The target is an NlpC/P60 family protein from Paraburkholderia sp. BL18I3N2, and the sequence shown may be a single domain of it.

Target sequence: MIDRTRDAKDYGQSLMSAGFYEVNSAYLTKGDVVVIHPIANHPAGHMAMFDGQIWVSDFKQYHGFYPNQEYRTVQPPYKIYRHN

Starting binder, a nanobody (VHH) of 120 residues: QVQLVETGGGLVQAGGSLRLSCAASGNIFSILIMGWFRQAPGKQRELVAAILSNGGTDYADSVKGRFTISRDNTKGSVYLQMNSLKPEDTAVYYCAASRYFGQIEKYDYWGRGTQVTVSS

Computed backbone of the complex, before any changes:
Amino acid sequence: MIDRTRDAKDYGQSLMSAGFYEVNSAYLTKGDVVVIHPIANHPAGHMAMFDGQIWVSDFKQYHGFYPNQEYRTVQPPYKIYRHN
Amino acid sequence: QVQLVETGGGLVQAGGSLRLSCAASGNIFSILIMGWFRQAPGKQRELVAAILSNGGTDYADSVKGRFTISRDNTKGSVYLQMNSLKPEDTAVYYCAASRYFGQIEKYDYWGRGTQVTVSS
Repeated sequence: MIDRTRDAKDYGQSLMSAGFYEVNSAYLTKGDVVVIHPIANHPAGHMAMFDGQIWVSDFKQYHGFYPNQEYRTVQPPYKIYRHN
Repeated sequence: QVQLVETGGGLVQAGGSLRLSCAASGNIFSILIMGWFRQAPGKQRELVAAILSNGGTDYADSVKGRFTISRDNTKGSVYLQMNSLKPEDTAVYYCAASRYFGQIEKYDYWGRGTQVTVSS
């Protein structure tokens, strides 16, 4: 069985290699990226970028960075990354 | 679905301290961000401090170094430790919460407020 938390860790490390840093704040800037741990139906986890108004992945996320109700119910761990 | 109740307000002399508490009830595990706002008479309500479920914080410039927000995710409680209080901190303080982060409408739930009065 493949450990799916490595996929989320790998995304964060790739972002940091590209000049992003992890933020520990309660505000957002345009271009911030969230990396969310896997859940049962989404074994690779989820990523989205803040466009200045909403979070966007392969679709616009009108209800925050958790992309659907399953994520909002489970509330898996997440990290936010910023590039300046 | 979520009710917020503030306590801990009151009258205090300048230089003093107060600790505000906000108790949440209802669907508390759906809450992603909590915060404190304040409104002085004749002024717009302003953010004082906010805290995410992962512990990330934000503070208004006017309170940095004097106020500390903290959160107990298991109780759904948020606290504001206010030190070195000044007369300009006088306001009604409101607890607020949201299920979402990064949307134009940032806070879904609001408490009724607690008065903080700082005398010189």

Residues are numbered sequentially along each chain, not by an antibody scheme. The site consists mostly of target loops: Asn24 to Leu28, Gln53 to Trp55, Tyr62 to Tyr66, and Gln75. Strands contribute Phe50, Tyr78 and Ile80, and a helix supplies Arg72. The nanobody meets this surface with its three binding loops, CDR1, CDR2 and CDR3.

Each trial mutates the running best binder and is compared with it. All structures and binding changes here are computed predictions, unconfirmed by measurement.

## Trial 1: Position 32

Q: What happens when Leu32, in CDR1, is mutated to Ile?

A: The design is predicted to bind better and becomes the running best. Leu32 rests against target Phe65 and Tyr78, whereas Ile32 keeps Phe65 and trades Tyr78 for Tyr66. The side chains are alike in size and hydrophobicity, so isoleucine's branching nearer the backbone probably fits this aromatic patch better.

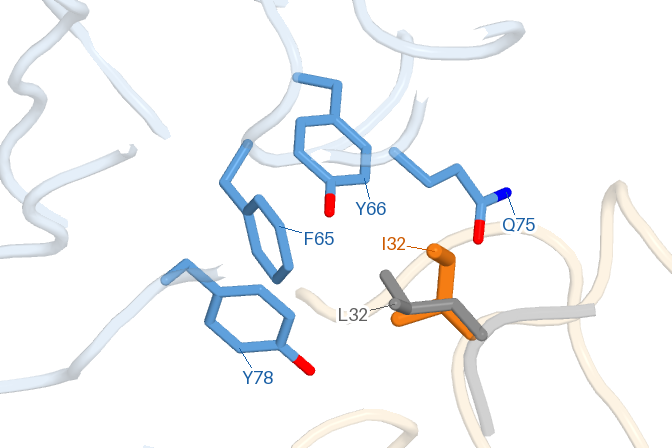
Leu32 to Ile is shown with the old side chain in gray, the new one in orange, and target Phe65, Tyr66, Gln75 and Tyr78 in blue. Dashes in these pictures mark polar contacts in a single prediction; the description keeps to bonds found in a majority of the models.

## Trial 2: Positions 57 and 101

Q: How does the design fare with Thr57 to Arg in CDR2 and Phe101 to Ser in CDR3?

A: Predicted binding is weaker, so neither mutation is kept. Phe101 nestles among target Ala26, Tyr27, Leu28, Phe65 and Ile80, and its backbone hydrogen-bonds to target Trp55. Ser101 exchanges all this for contact with target Phe50.

The pose shifts, and the backbone hydrogen bond of residue 57 moves from target Ala26 to Asn24. Binder Gly56 loses its bond to Asn24, while binder Asp58 gains bonds to the target backbone. Losing the ring is a plausible cause, though Arg57 may contribute.

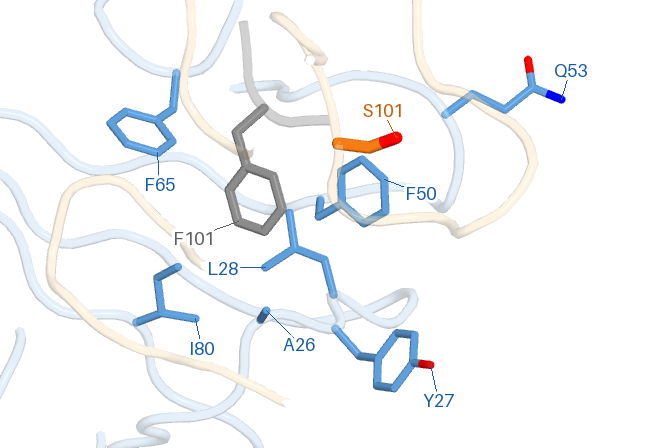
Phe101 to Ser is shown with target residues including Ala26, Tyr27, Leu28, Phe50 and Phe65.

## Trial 3: Positions 100 and 101

Q: What if CDR3 takes Tyr100 to Phe and Phe101 to Tyr?

A: This variant is predicted to bind worse and is dropped. Residue 100 still lies against target His63. Tyr101 gains a hydrogen bond to the backbone of target Ala26 but stops packing against Tyr27 and Ile80, and binder Gly56 loses its bond to target Asn24. A hydroxyl may sit awkwardly in this largely nonpolar pocket, although removing one at position 100 could also matter.

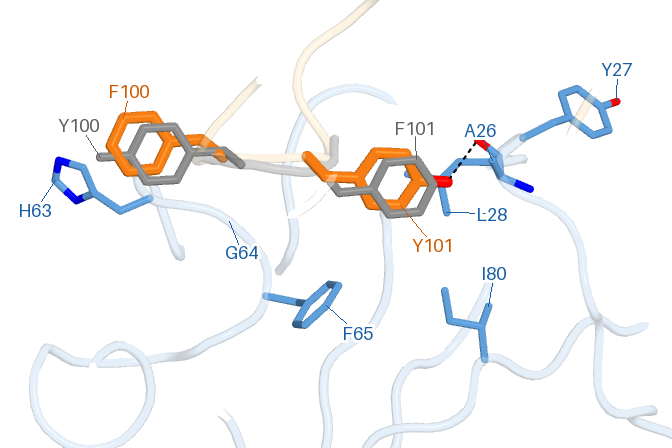
Tyr100 to Phe and Phe101 to Tyr appear with target Ala26, Tyr27, His63, Phe65 and Ile80.

## Trial 4: Positions 31 and 32

Q: What follows from Ile31 to Tyr and Ile32 to Lys in CDR1?

A: Predicted binding is far weaker, and the running best stands. Beforehand, Ile31 has no lasting target contact and Ile32 lies against target Phe65 and Tyr66. The variant cannot be placed reliably, so its contacts are unknown. Burying a charged lysine in that patch would probably be costly, but Tyr31 cannot be ruled out.

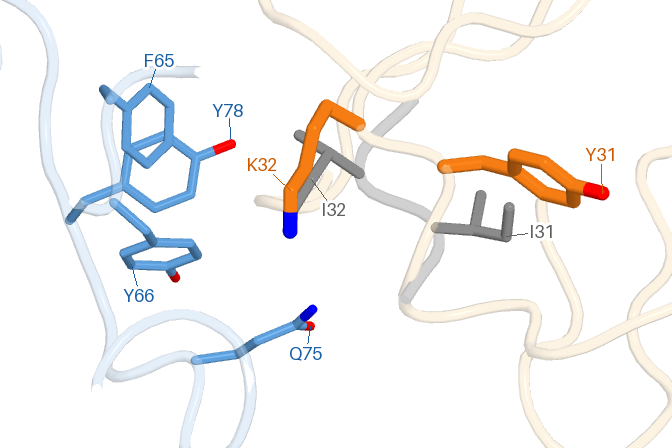
Ile31 to Tyr and Ile32 to Lys are drawn with target Phe65, Tyr66, Gln75 and Tyr78.

## Trial 5: Positions 56 and 102

Q: What is the effect of Gly56 to Ala in CDR2 with Gly102 to Asn in CDR3?

A: Predicted binding is about the same, and both glycines stay. Ala56 replaces a backbone hydrogen bond to target Asn24 with packing against Asn24 and Ser25. Asn102, like glycine, only grazes the target, while binder Gln103 gains contacts with target Phe50 and Gln53. Gains and losses may simply cancel.

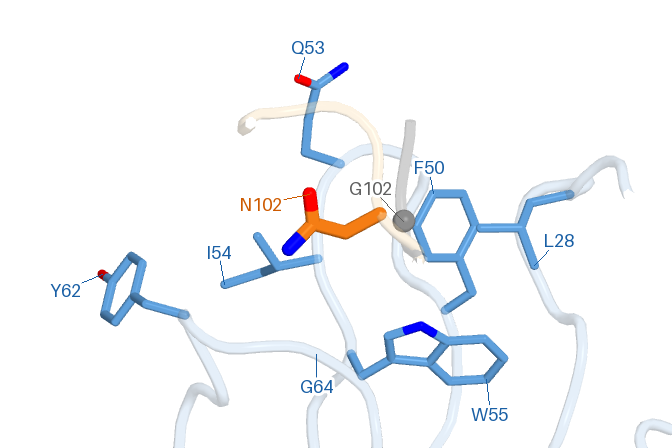
Gly102 to Asn is shown with target Leu28, Phe50, Gln53, Ile54 and Trp55.

## Trial 6: Positions 103 and 104

Q: How do Gln103 to Ser and Ile104 to Val, both in CDR3, affect the design?

A: Predicted binding is stronger, and both mutations carry forward. Gln103 only brushes target Gln53, whereas Ser103 settles against target His63. Ile104 has no consistent contact, but Val104 lightly touches target Gln53, Ile54 and Tyr62. Smaller side chains may let this stretch sit more comfortably beside the target loops, though neither mutation can be credited alone.

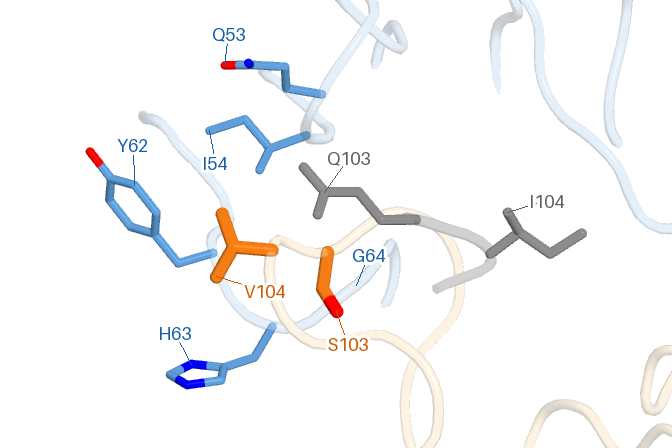
Gln103 to Ser and Ile104 to Val appear with target Gln53, Ile54, Tyr62 and His63, with the old binder superimposed on the new pose.

## Trial 7: Positions 56 and 58

Q: What if CDR2 takes Gly56 to His and Asp58 to Glu?

A: The design is predicted to bind far worse and is set aside. In the running best, Gly56 now only skims target Asn24, Ser25 and Ala26, while His56 presses against Asn24 and Ser25. Glu58 keeps aspartate's contacts with target Ala26 and Tyr27. Nearby, binder Asn54 loses the backbone hydrogen bond it makes to target Tyr78 in the running best. Extra bulk at either position may displace CDR2.

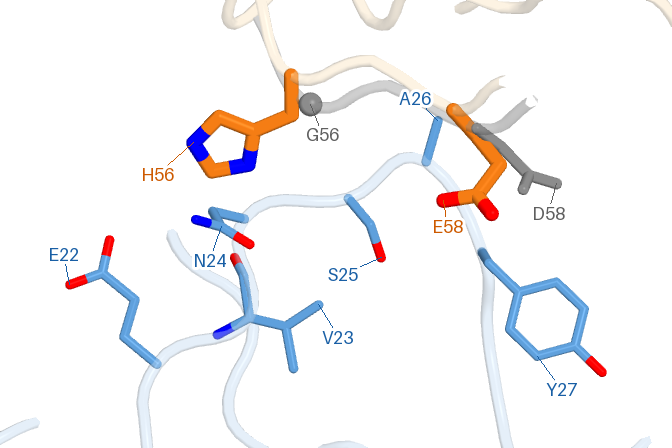
Gly56 to His and Asp58 to Glu are shown along target Glu22 through Tyr27.

## Trial 8: Position 58

Q: What does the CDR2 charge reversal Asp58 to Lys do?

A: Predicted binding is weaker, so Asp58 remains. Lysine meets the same target residues, Ala26 and Tyr27, but binder Phe101 loses its packing against Tyr27. The longer, positive side chain may disturb this shared partner. No salt bridge appears in either design, so the role of charge is uncertain.

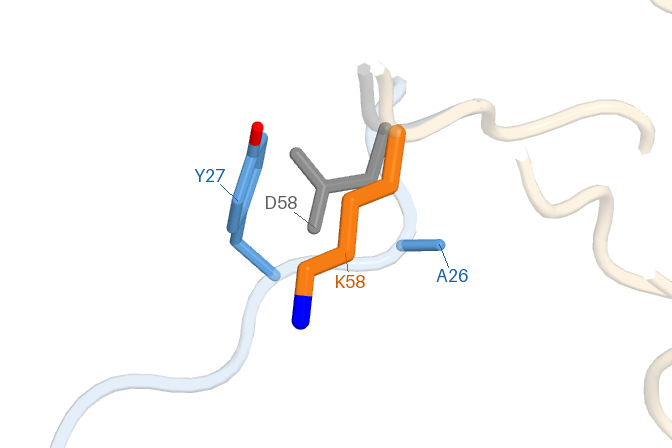
Asp58 to Lys is drawn beside target Ala26 and Tyr27.

## Trial 9: Position 101

Q: How does Phe101 to Glu, in CDR3, fare on its own?

A: It is predicted to bind far worse and is not kept. Glu101 still reaches target Leu28 and Phe65, retains the backbone bond to Trp55, and adds packing and a side-chain hydrogen bond there. However, it loses target Ala26, Tyr27 and Ile80. The new bond probably cannot repay the loss of the ring and the cost of stripping water from a carboxylate.

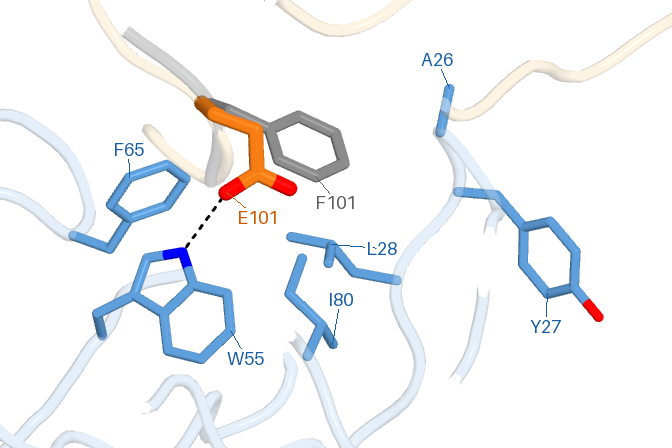
Phe101 to Glu is shown among target Ala26, Tyr27, Leu28, Trp55, Phe65 and Ile80.

## Trial 10: Position 54

Q: What comes of Asn54 to Phe in CDR2?

A: Predicted binding is far weaker, and Asn54 stays. The asparagine lies against target Tyr78 and hydrogen-bonds to it through its own backbone. With phenylalanine, no dependable pose emerges. A large ring may not fit here, but there are no new contacts to support that inference.

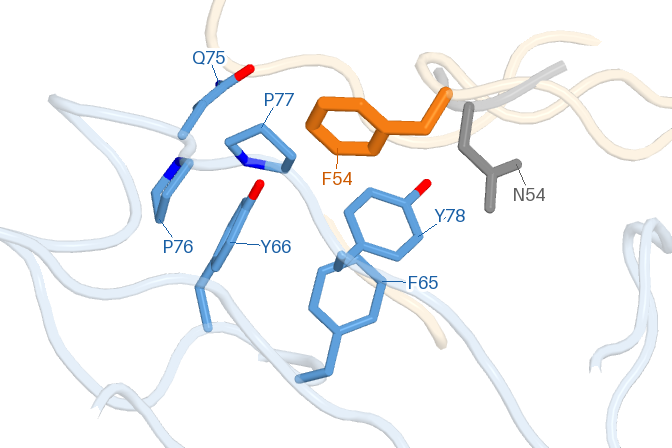
Asn54 to Phe is overlaid on the earlier design's pose, with target Phe65, Tyr66 and Gln75 through Tyr78.

## Trial 11: Positions 53 and 108

Q: What happens with Ser53 to Asn in CDR2 and Asp108 to Glu in CDR3?

A: The variant is predicted to bind better and becomes the running best. Asn53 hydrogen-bonds to target Tyr78 just as serine does, and residue 108 has no stable target contact in either form. Binder Asn54 even loses its backbone bond to Tyr78. The contacts do not explain the gain.

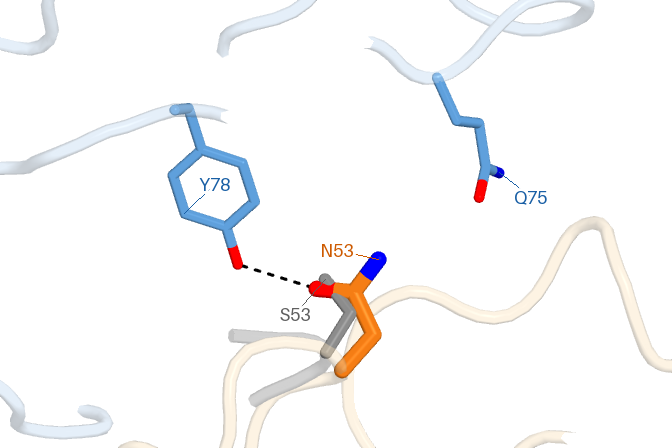
Ser53 to Asn appears beside target Gln75 and Tyr78.

## Trial 12: Positions 101 and 103

Q: What is the result of Phe101 to Gly with Ser103 to Asn in CDR3?

A: Predicted binding is far weaker, and both are discarded. Lacking a side chain, Gly101 vacates the pocket and only grazes target Trp55, Gly64 and Phe65, without the backbone bond to Trp55. Ser103 makes only light contacts in the running best, while Asn103 rests on target Phe50. Binder Ile32 and Tyr100 pick up target Gln75 and Arg72, respectively. These additions probably cannot replace the ring, though Asn103 may carry its own cost.

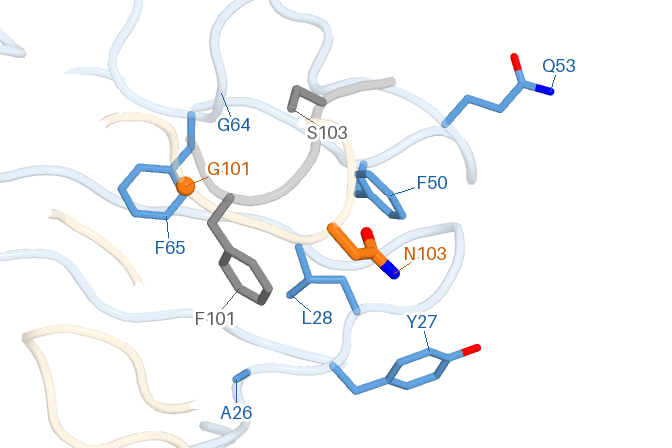
Phe101 to Gly and Ser103 to Asn are shown with target Ala26, Tyr27, Leu28, Phe50 and Phe65.

## Trial 13: Positions 58 and 102

Q: How does the design respond to Asp58 to Gly in CDR2 and Gly102 to Leu in CDR3?

A: It is predicted to bind worse, leaving the running best unchanged. Gly58 keeps only faint contact with target Ala26 and Tyr27, although the backbone of binder Tyr59 gains a hydrogen bond to Tyr27. Leu102 leans on target Ile54, which glycine merely brushes. Lost packing at 58 or a less flexible backbone at 102 could be responsible.

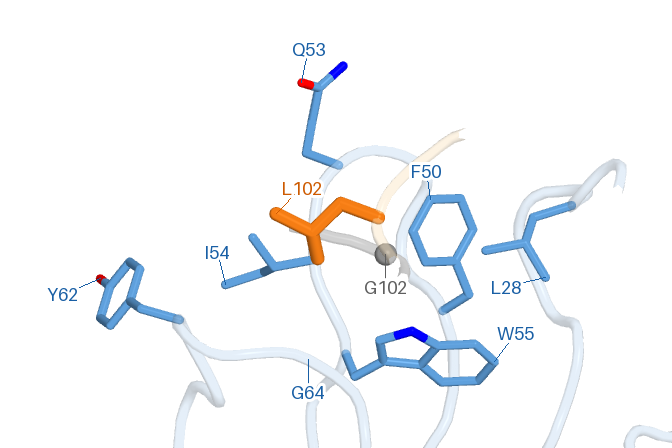
Gly102 to Leu is drawn with target Phe50, Gln53, Ile54, Trp55 and Tyr62.

## Trial 14: Position 51

Q: What does Ile51 to Thr do in CDR2?

A: Predicted binding is essentially unchanged, and Ile51 is retained. Both residues make only glancing contact with target Ala26, which probably explains why a smaller, more polar side chain matters so little.

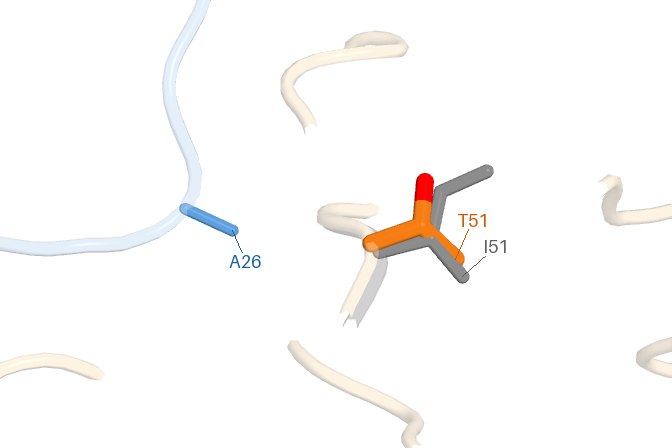
Ile51 to Thr is shown near target Ala26.

## Trial 15: Positions 52 and 102

Q: What if Leu52 to Met in CDR2 is combined with Gly102 to His in CDR3?

A: The combination is predicted to bind far worse and is dropped. Met52 keeps leucine's contact with target Ala26 and adds Tyr78. Where glycine touches only lightly, His102 lies against target Tyr62, His63 and Gly64 and hydrogen-bonds to the Gly64 backbone. Binder Tyr100 also reaches Gly64. These added contacts do not explain the decline, though they may come with strain.

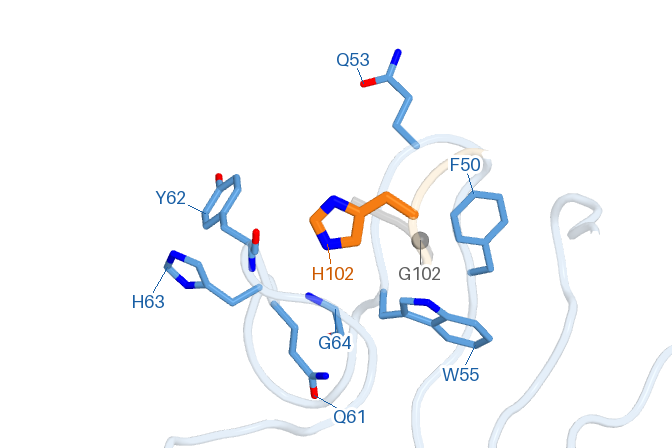
Gly102 to His appears with target Trp55, Tyr62, His63 and Gly64.

## Trial 16: Position 100

Q: What follows from Tyr100 to Leu in CDR3?

A: Predicted binding is weaker, so Tyr100 stays. Both side chains contact target His63, while the backbone hydrogen bond to target Gln75 passes from binder Phe29 to Ser30. Tyrosine's flat ring, perhaps helped by its hydroxyl, may suit the histidine better than branched leucine does.

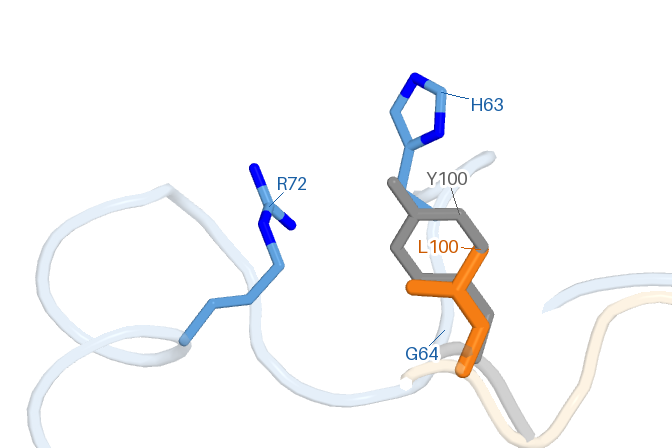
Tyr100 to Leu is shown with target His63, Gly64 and Arg72.

## What the predictions favor

The overall best is the design from trial 11, which is predicted to bind far better than the start. It carries Leu32 to Ile, Ser53 to Asn, Gln103 to Ser, Ile104 to Val and Asp108 to Glu.

Final sequence: QVQLVETGGGLVQAGGSLRLSCAASGNIFSIIIMGWFRQAPGKQRELVAAILNNGGTDYADSVKGRFTISRDNTKGSVYLQMNSLKPEDTAVYYCAASRYFGSVEKYEYWGRGTQVTVSS

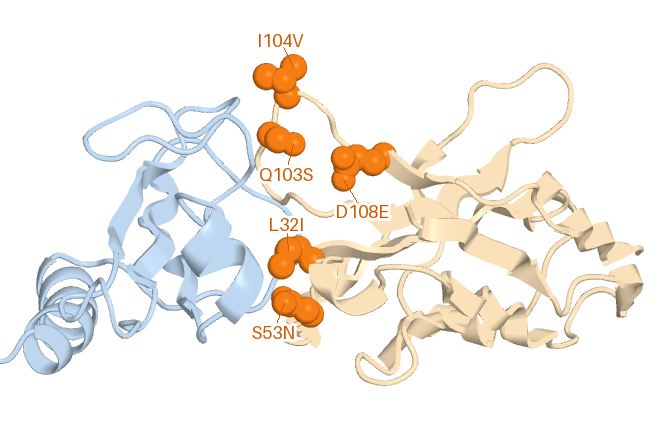
The whole final complex shows the target in pale blue and the binder in pale orange, with side chains that differ from the start as orange spheres.

The predictions favor a nonpolar aromatic anchor at binder position 101, where Phe sits among target Ala26, Tyr27, Leu28, Phe65 and Ile80 and bonds through its backbone to Trp55. They also favor hydrophobic Ile32 against target Phe65 and Tyr66, aromatic Tyr100 against target His63, and the smaller pair Ser103 and Val104 at the edge of the interface.

In CDR2, they favor compact polar residues: Asn53 and Asn54 at target Tyr78, and Asp58 at target Ala26 and Tyr27, with Leu52 adding nonpolar contact to Ala26. Backbone hydrogen bonds from binder Phe29, Gly56 and Thr57 to target Gln75, Asn24 and Ala26, respectively, complete the modelled interface.

Single mutations argue against Glu at binder position 101, Phe at 54, Lys at 58 and Leu at 100. Paired mutations suggest, less firmly, avoiding Ser, Gly or Tyr at 101, a charge at 32, and bulky side chains at 56 and 102. Added contacts alone are a poor guide, and the predictions favor modest changes that preserve the hydrophobic packing and the fit of CDR2.